A nanobody against non-specific lipid-transfer protein-like 1 from Syrphini

Target sequence: MNSQVIIEKIMEKMQAVDPAERTIFVIYQFHFTKADGTPSKSFVFDLKDLKIYEGTTDKADGEVTIIDEDFYALVSKKMSLDEYIASGKAKMSGNVSDLKKLVEKYHI

Starting nanobody: EVQLVESGGGLVQAGGSLGLSCSASGLRLISILMGWYRQAPGKQREFVARIKFSGTTEYADTVKGRFTISRDNAKNTVYLQMNSLKPEDTAVYYCSSLYLRGLEYWGQGTLVTVSS

Computed backbone of the complex, before any changes:
Amino acid sequence: MNSQVIIEKIMEKMQAVDPAERTIFVIYQFHFTKADGTPSKSFVFDLKDLKIYEGTTDKADGEVTIIDEDFYALVSKKMSLDEYIASGKAKMSGNVSDLKKLVEKYHI
Amino acid sequence: EVQLVESGGGLVQAGGSLGLSCSASGLRLISILMGWYRQAPGKQREFVARIKFSGTTEYADTVKGRFTISRDNAKNTVYLQMNSLKPEDTAVYYCSSLYLRGLEYWGQGTLVTVSS
């Protein structure tokens, strides 16, 4: 599944959440790679202001690099994030617990 | 502040073609939905075309097969290619962009005049 289609579905989920029930207020940096490590696109998920954009930021509270083929399985909870991290397939820095909360809140 | 700027309007003969573009300046945000609307003198503003971030499109029946909407997500720009233009297509064309949290912005409009 194309990462843009997946991000569109996540945005639809975010729009459906009652503003009064928001619980996640962090900025998270995503980097996508192909399976061979070749860089693809990067996106910033700004959950403080509920904004998403392509590119990078130096203001992220956490950062993760994910193989683009695994993105759907991770955000749909078909694949365990804990197992993905433990396998060494993810490159991560900053607050990992916020990533888990983000997936739990906005999974598709 | 976000500004949507339309360009490409002008005078064109019936049967001709014209391309419109609309760029969001001052923002890097991914727009969920971008679109074009038009308003002829003395008439209500009407939907023309819209396109989702994924590239999914929708068209008004009156323009299907003649108009093509596209977007460049890296440039936050939406385009409207108008072919086989008719005098009835004469209107001010407005672009719109919808963001998360229901934020919606409109451009100032660009005039398209189709002469018979």
């Amino acid at each position: 599944m194309n990462s843009q289609v997946i991000i569109e579905k996540i945005m639809e989920k975010m729009q459906a959440v009652d503003p009064a029930e928001r619980t996640i207020f962090v900025i998270y940096q995503f980097h996508f790679t192909k399976a061979d490590g070749t860089p693809s696109k990067s996106f910033v998920f700004d959950l403080k202001d509920l904004k998403i954009y392509e590119g990078t930021t130096d203001k992220a509270d956490g950062e993760v690099t994910i193989i683009d083929e695994d993105f759907y399985a991770l955000v749909s909870k078909k694949m365990s994030l804990d197992e993905y991290i433990a396998s060494g397939k993810a490159k991560m820095s900053g607050n990992v617990s916020d990533l888990k909360k983000l997936v739990e809140k906005y999974h598709i | 502040e976000v500004q949507l700027v339309e360009s490409g309007g002008g005078l064109v003969q019936a049967g001709g073609s014209l391309g419109l573009s609309c760029s969001a300046s001052g923002l890097r945000l991914i727009s969920i939905l971008m679109g074009w609307y038009r308003q002829a003198p003395g008439k209500q503003r009407e939907f023309v075309a819209r396109i989702k971030f994924s590239g999914t499109t929708e068209y008004a029946d009156t323009v299907k097969g003649r108009f093509t909407i596209s977007r460049d997500n890296a440039k936050n720009t939406v385009y409207l290619q108008m072919n086989s233009l008719k005098p009835e297509d004469t209107a001010v064309y407005y672009c719109s962009s919808l963001y998360l949290r229901g934020l919606e912005y409109w451009g100032q409009g660009t005039l398209v005049t189709v002469s018979s």

The site on this lipid-transfer protein-like target combines a helix face, from Gln4 to Gln15, with strand residues Phe43 and Leu50 to Glu54. Target Met11, Phe43 and Ile52 offer a hydrophobic surface, Glu8 and Glu12 are acidic, and Arg22 and Asp49 lie in loops. Numbering is sequential along each chain and follows no antibody scheme. All structures and binding outcomes here are computed predictions, not measurements.

The first candidate changes binder Phe53 to Trp in CDR2 and Leu100 to Phe in CDR3, and it greatly underperforms the starting design in silico. Phe53 rests on target Gln4, Ile7 and Met11, and Leu100 on target Met11, Met14, Gln15, Leu50 and Ile52. The variant has no reliable pose. Added bulk at either position may be responsible.

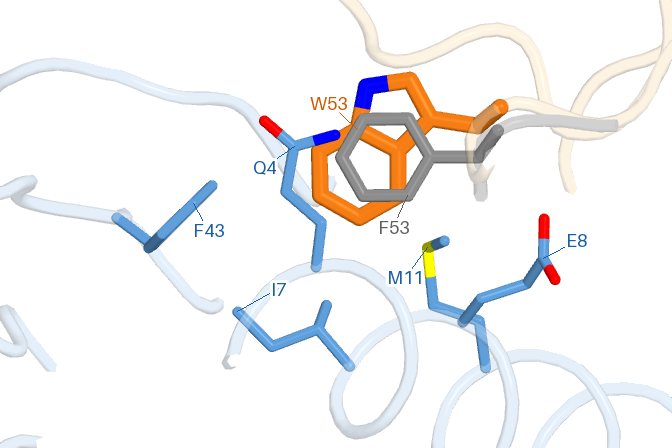
Binder Phe53 to Trp near target Gln4, Ile7 and Met11, with the old side chain gray, the new one orange and target residues blue. These views use one predicted model apiece and draw its polar contacts as dashes; the text follows the consensus of the predictions, so the two can differ.

With binder Ile30 to Asp in CDR1 and Arg101 to Tyr in CDR3, the next candidate underperforms by a wide margin. Ile30 contacts target Met11, Phe43, Ile52 and Tyr53, while Arg101 touches target Leu50 and hydrogen-bonds to the Asp49 backbone. No dependable complex emerges. Burying aspartate among hydrophobic groups is probably costly, though its effect is not isolated.

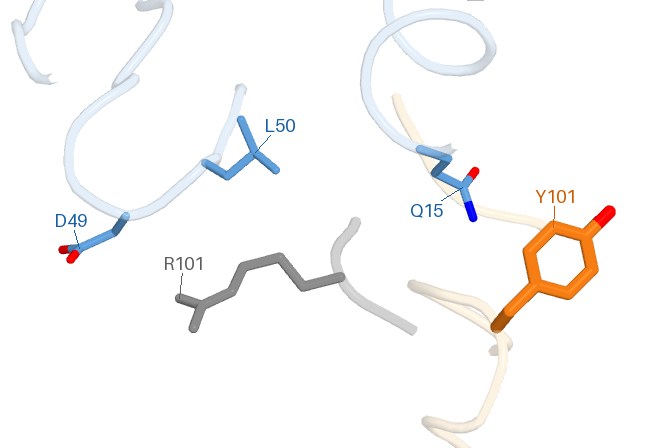
Binder Arg101 to Tyr, overlaid on the earlier pose, near target Gln15, Asp49 and Leu50.

Changing binder Leu29 to Val and Ile32 to Arg, both in CDR1, underperforms heavily. Leu29 originally lies against target Lys51, and Ile32 against target Met11 and Gln15. The new contacts are uncertain, but a charge beside methionine or a shorter reach toward lysine could each hurt.

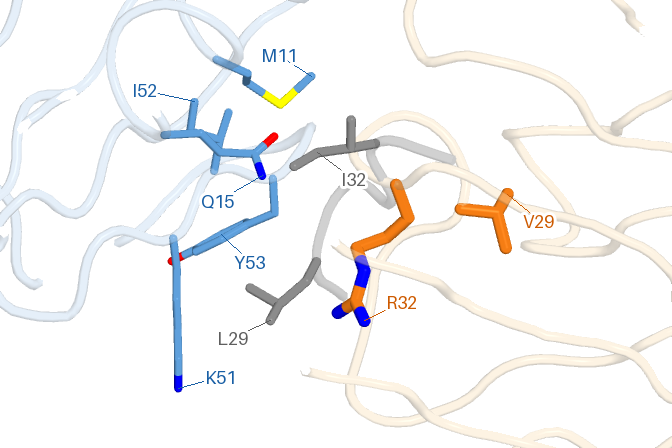
Binder Leu29 to Val and Ile32 to Arg, overlaid on the earlier pose, near target Met11, Gln15 and Lys51.

Binder Leu100 to Met, made alone, underperforms the running best in silico. The variant cannot be placed reliably. Both side chains are hydrophobic, so leucine's branched shape may suit the space between target Met14 and Leu50 better than a flexible, unbranched chain.

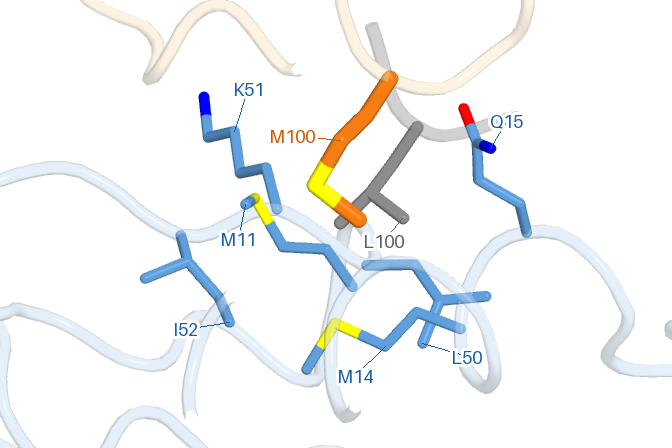
Binder Leu100 to Met among target Met11, Met14, Leu50 and Ile52.

A candidate pairing binder Phe53 to His with Arg101 to Ile underperforms severely. Histidine brings polarity to a position facing target Ile7 and Met11, and isoleucine cannot make arginine's side-chain hydrogen bond to target Asp49. Without a trustworthy pose, both explanations remain conjecture.

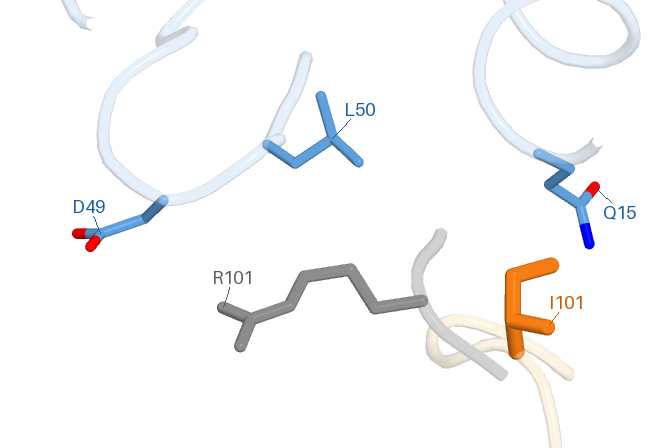
Binder Arg101 to Ile, overlaid on the earlier pose, beside target Asp49 and Leu50.

Binder Arg28 to Thr in CDR1, together with Leu100 to Ile, greatly underperforms. Arg28 leans on target Tyr53 and hydrogen-bonds to the Thr56 backbone, contacts that threonine may be too short to make. Isoleucine also moves the branch point of the side chain facing target Met14. The resulting interface is unresolved.

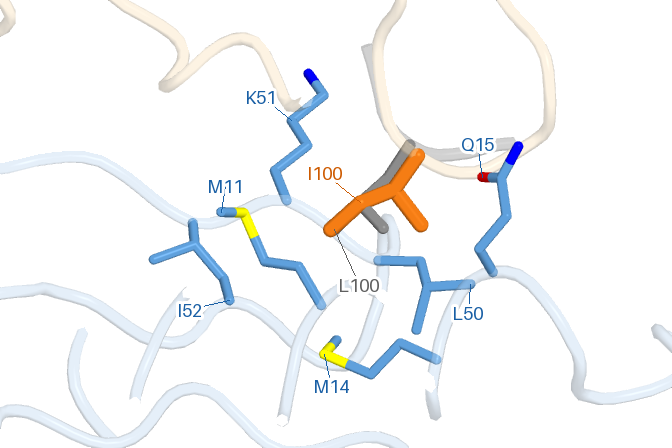
Binder Leu100 to Ile among target Met11, Met14, Gln15 and Leu50.

On its own, binder Ile32 to Gln underperforms by a large margin in silico. No convincing pose remains. This single substitution suggests that the position against target Met11 needs a nonpolar side chain, even with target Gln15 nearby.

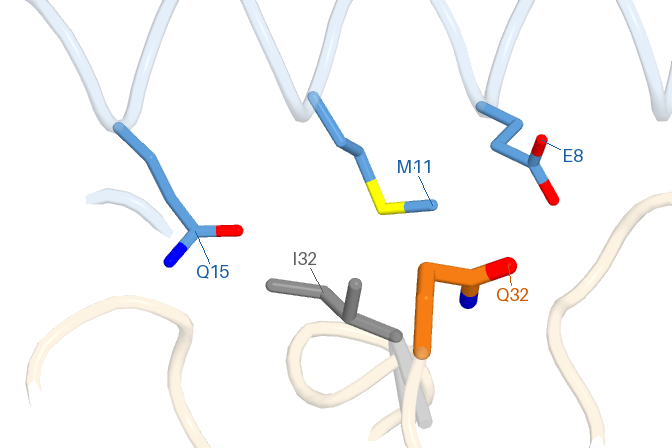
Binder Ile32 to Gln, overlaid on the earlier pose, near target Glu8, Met11 and Gln15.

Next come binder Phe53 to Gln and Arg101 to Tyr, which together underperform badly. They remove the ring lying on the target helix and the arginine reaching target Asp49. The nanobody's placement becomes uncertain, and either loss could be the cause.

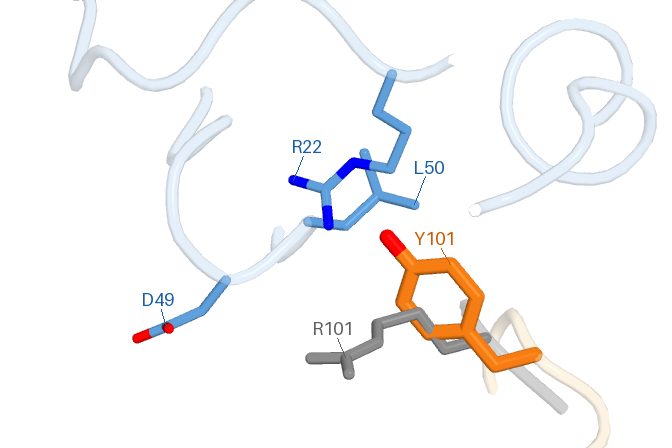
Binder Arg101 to Tyr, overlaid on the earlier pose, near target Arg22, Asp49 and Leu50.

Combining binder Ile30 to Met with Lys52 to Tyr in CDR2 greatly underperforms. Lys52 touches target Glu8 and forms a salt bridge with Glu12, which neutral tyrosine cannot reproduce. Methionine may also fit less snugly against target Phe43 and Ile52, although there is no reliable model to check.

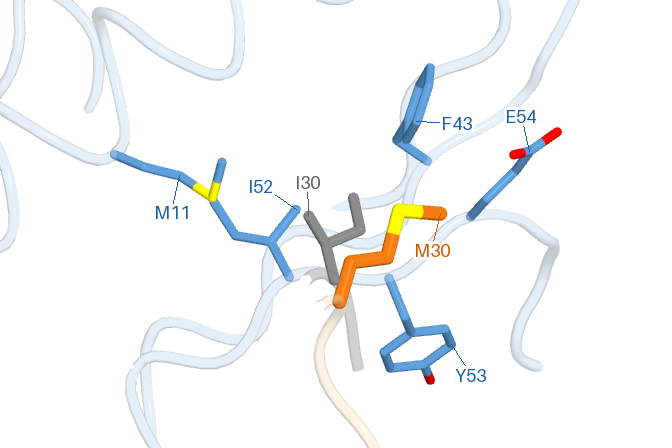
Binder Ile30 to Met, overlaid on the earlier pose, near target Met11, Phe43, Ile52 and Tyr53.

The candidate with binder Phe53 to Tyr and Leu100 to Gly underperforms in silico. Tyrosine lies on target Gln4, Ile7 and Glu8 but misses Met11, and glycine only grazes target Gln15 and Leu50. Binder Arg101 trades its hydrogen bond to target Asp49 for one to Gln15. Lost hydrophobic packing plausibly outweighs new CDR1 contacts with target Tyr53 and Glu54. The starting design is still the running best.

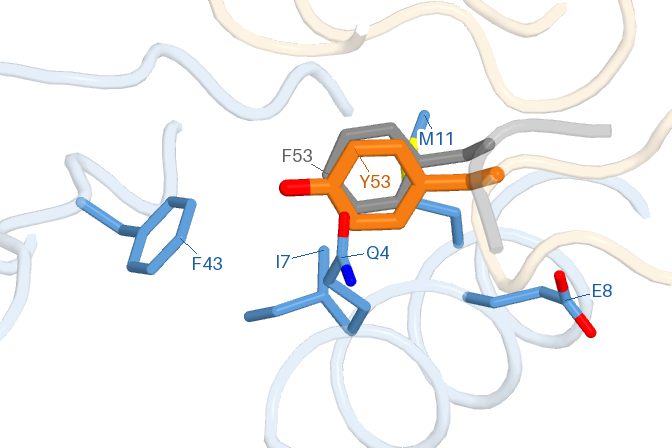
Binder Phe53 to Tyr beside target Gln4, Ile7, Glu8 and Met11.

Binder Leu29 to Met, made alone, outperforms the running best in silico and is carried forward. Methionine rests on target Lys51 just as leucine does. Elsewhere, binder Leu100 loses contact with target Ile52, and binder Arg101 loses its bond to target Asp49. The contacts do not explain the gain.

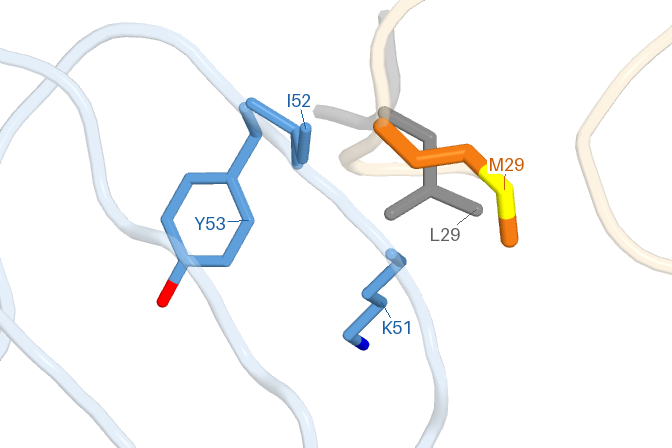
Binder Leu29 to Met beside target Lys51, Ile52 and Tyr53.

Adding binder Phe53 to Leu and Leu100 to Tyr underperforms the new running best by a wide margin. The pose is no longer dependable. Leucine offers less surface to target Gln4, Ile7, Glu8 and Met11, while tyrosine may be too large for the space by target Met14.

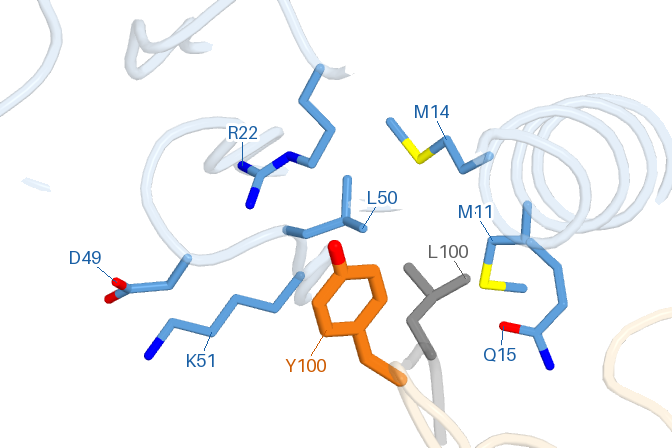
Binder Leu100 to Tyr, overlaid on the earlier pose, near target Met11, Met14, Gln15 and Leu50.

With binder Ile32 to Leu and Gly102 to Asn in CDR3, the next candidate outperforms the running best, and both substitutions are kept. Ile32 by now touches only target Met11, whereas leucine also reaches Gln15. Gly102 merely brushes that glutamine, but Asn102 makes a backbone hydrogen bond to it, and binder Tyr99 gains one too. Better engagement of target Gln15 may explain the gain, though neither substitution is tested separately.

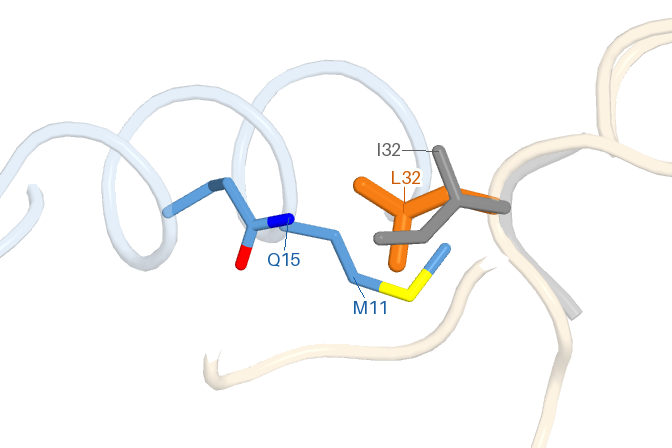
Binder Ile32 to Leu beside target Met11 and Gln15.

Changing binder Leu32 to Gly greatly underperforms in silico. The side chain touching target Met11 and Gln15 disappears, and no credible pose remains. Together with the glutamine result, this suggests that the position needs hydrophobic bulk.

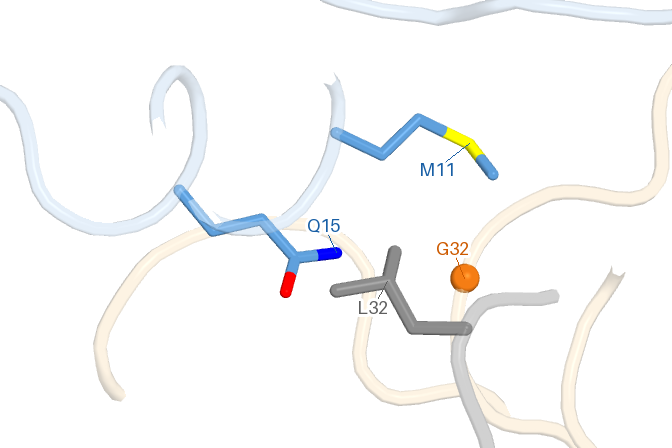
Binder Leu32 to Gly beside target Met11 and Gln15.

Binder Met29 to Pro, paired with Ser54 to Ala in CDR2, outperforms the running best, and both are carried forward. Proline keeps the contact with target Lys51 and adds Tyr53, while binder Arg28 lets go of target Tyr53 and Thr56. Alanine retains serine's packing on target Val5 and Glu8 and its backbone hydrogen bond to Glu8, losing the hydroxyl's bond. Proline may steady CDR1, but the two contributions cannot be separated.

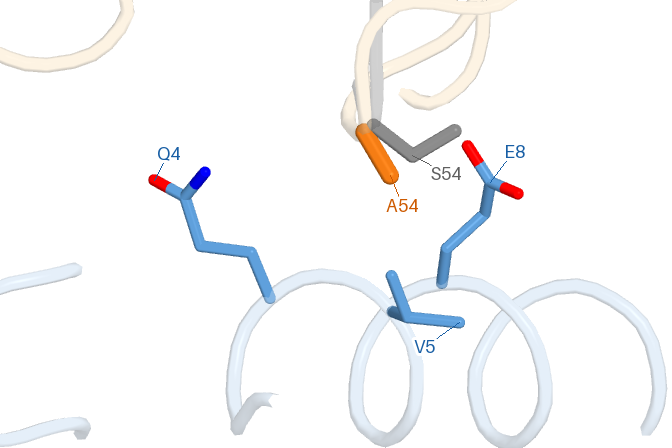
Binder Ser54 to Ala beside target Gln4, Val5 and Glu8.

A candidate with binder Leu32 to His and Tyr99 to Thr underperforms in silico. Histidine extends beyond leucine's contact with target Met11 to Glu8, Glu12 and Gln15, and threonine keeps the backbone bond to Gln15. However, binder Pro29 loses target Lys51 and Tyr53, and binder Ile30 loses target Met11. The extra helix contacts may come at the expense of how CDR1 sits.

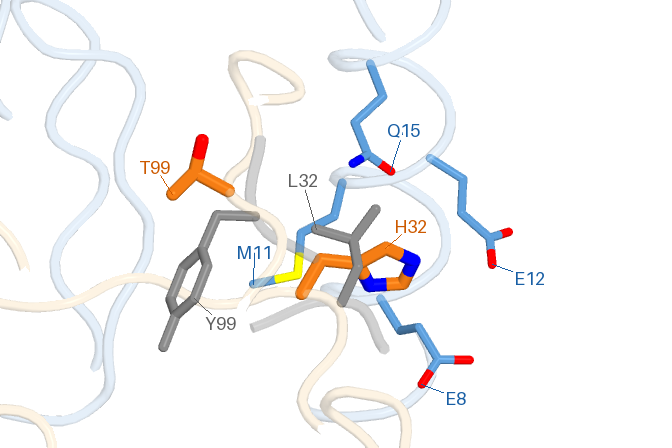
Binder Leu32 to His and Tyr99 to Thr near target Glu8, Met11, Glu12 and Gln15.

The overall best design differs from the start by Pro29, Leu32, Ala54 and Asn102. It greatly outperforms the starting nanobody in silico, and its interface is predicted with confidence.

Final nanobody: EVQLVESGGGLVQAGGSLGLSCSASGLRPISLLMGWYRQAPGKQREFVARIKFAGTTEYADTVKGRFTISRDNAKNTVYLQMNSLKPEDTAVYYCSSLYLRNLEYWGQGTLVTVSS

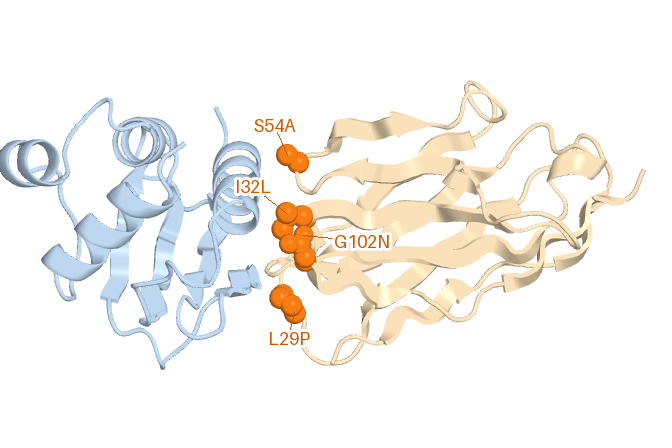
The final complex, with the target pale blue, the binder pale orange and side chains that differ from the start as orange spheres.

The predictions favor a binder that surrounds target Met11 with branched aliphatic side chains: Ile30, Leu32 and Leu100. Binder Ile30 also pairs backbone to backbone with target Ile52, and the neighboring Pro29 covers target Lys51 and Tyr53. Along the target helix, the favored design places Phe53 on Gln4 and Ile7, a small Ala54 by Val5 and Glu8, and a positive Lys52 opposite Glu12. In CDR3, the backbones of Tyr99, Arg101 and Asn102 hydrogen-bond to target Gln15, as does the Asn102 side chain.

The clearest things to avoid, judging from single substitutions, are glutamine or glycine at binder position 32 and methionine at 100. The predictions also favor keeping binder Ile30, Lys52, Phe53 and Arg101, though these are replaced only in paired substitutions. The starting side-chain hydrogen bonds of binder Arg28 and Ser54 appear dispensable.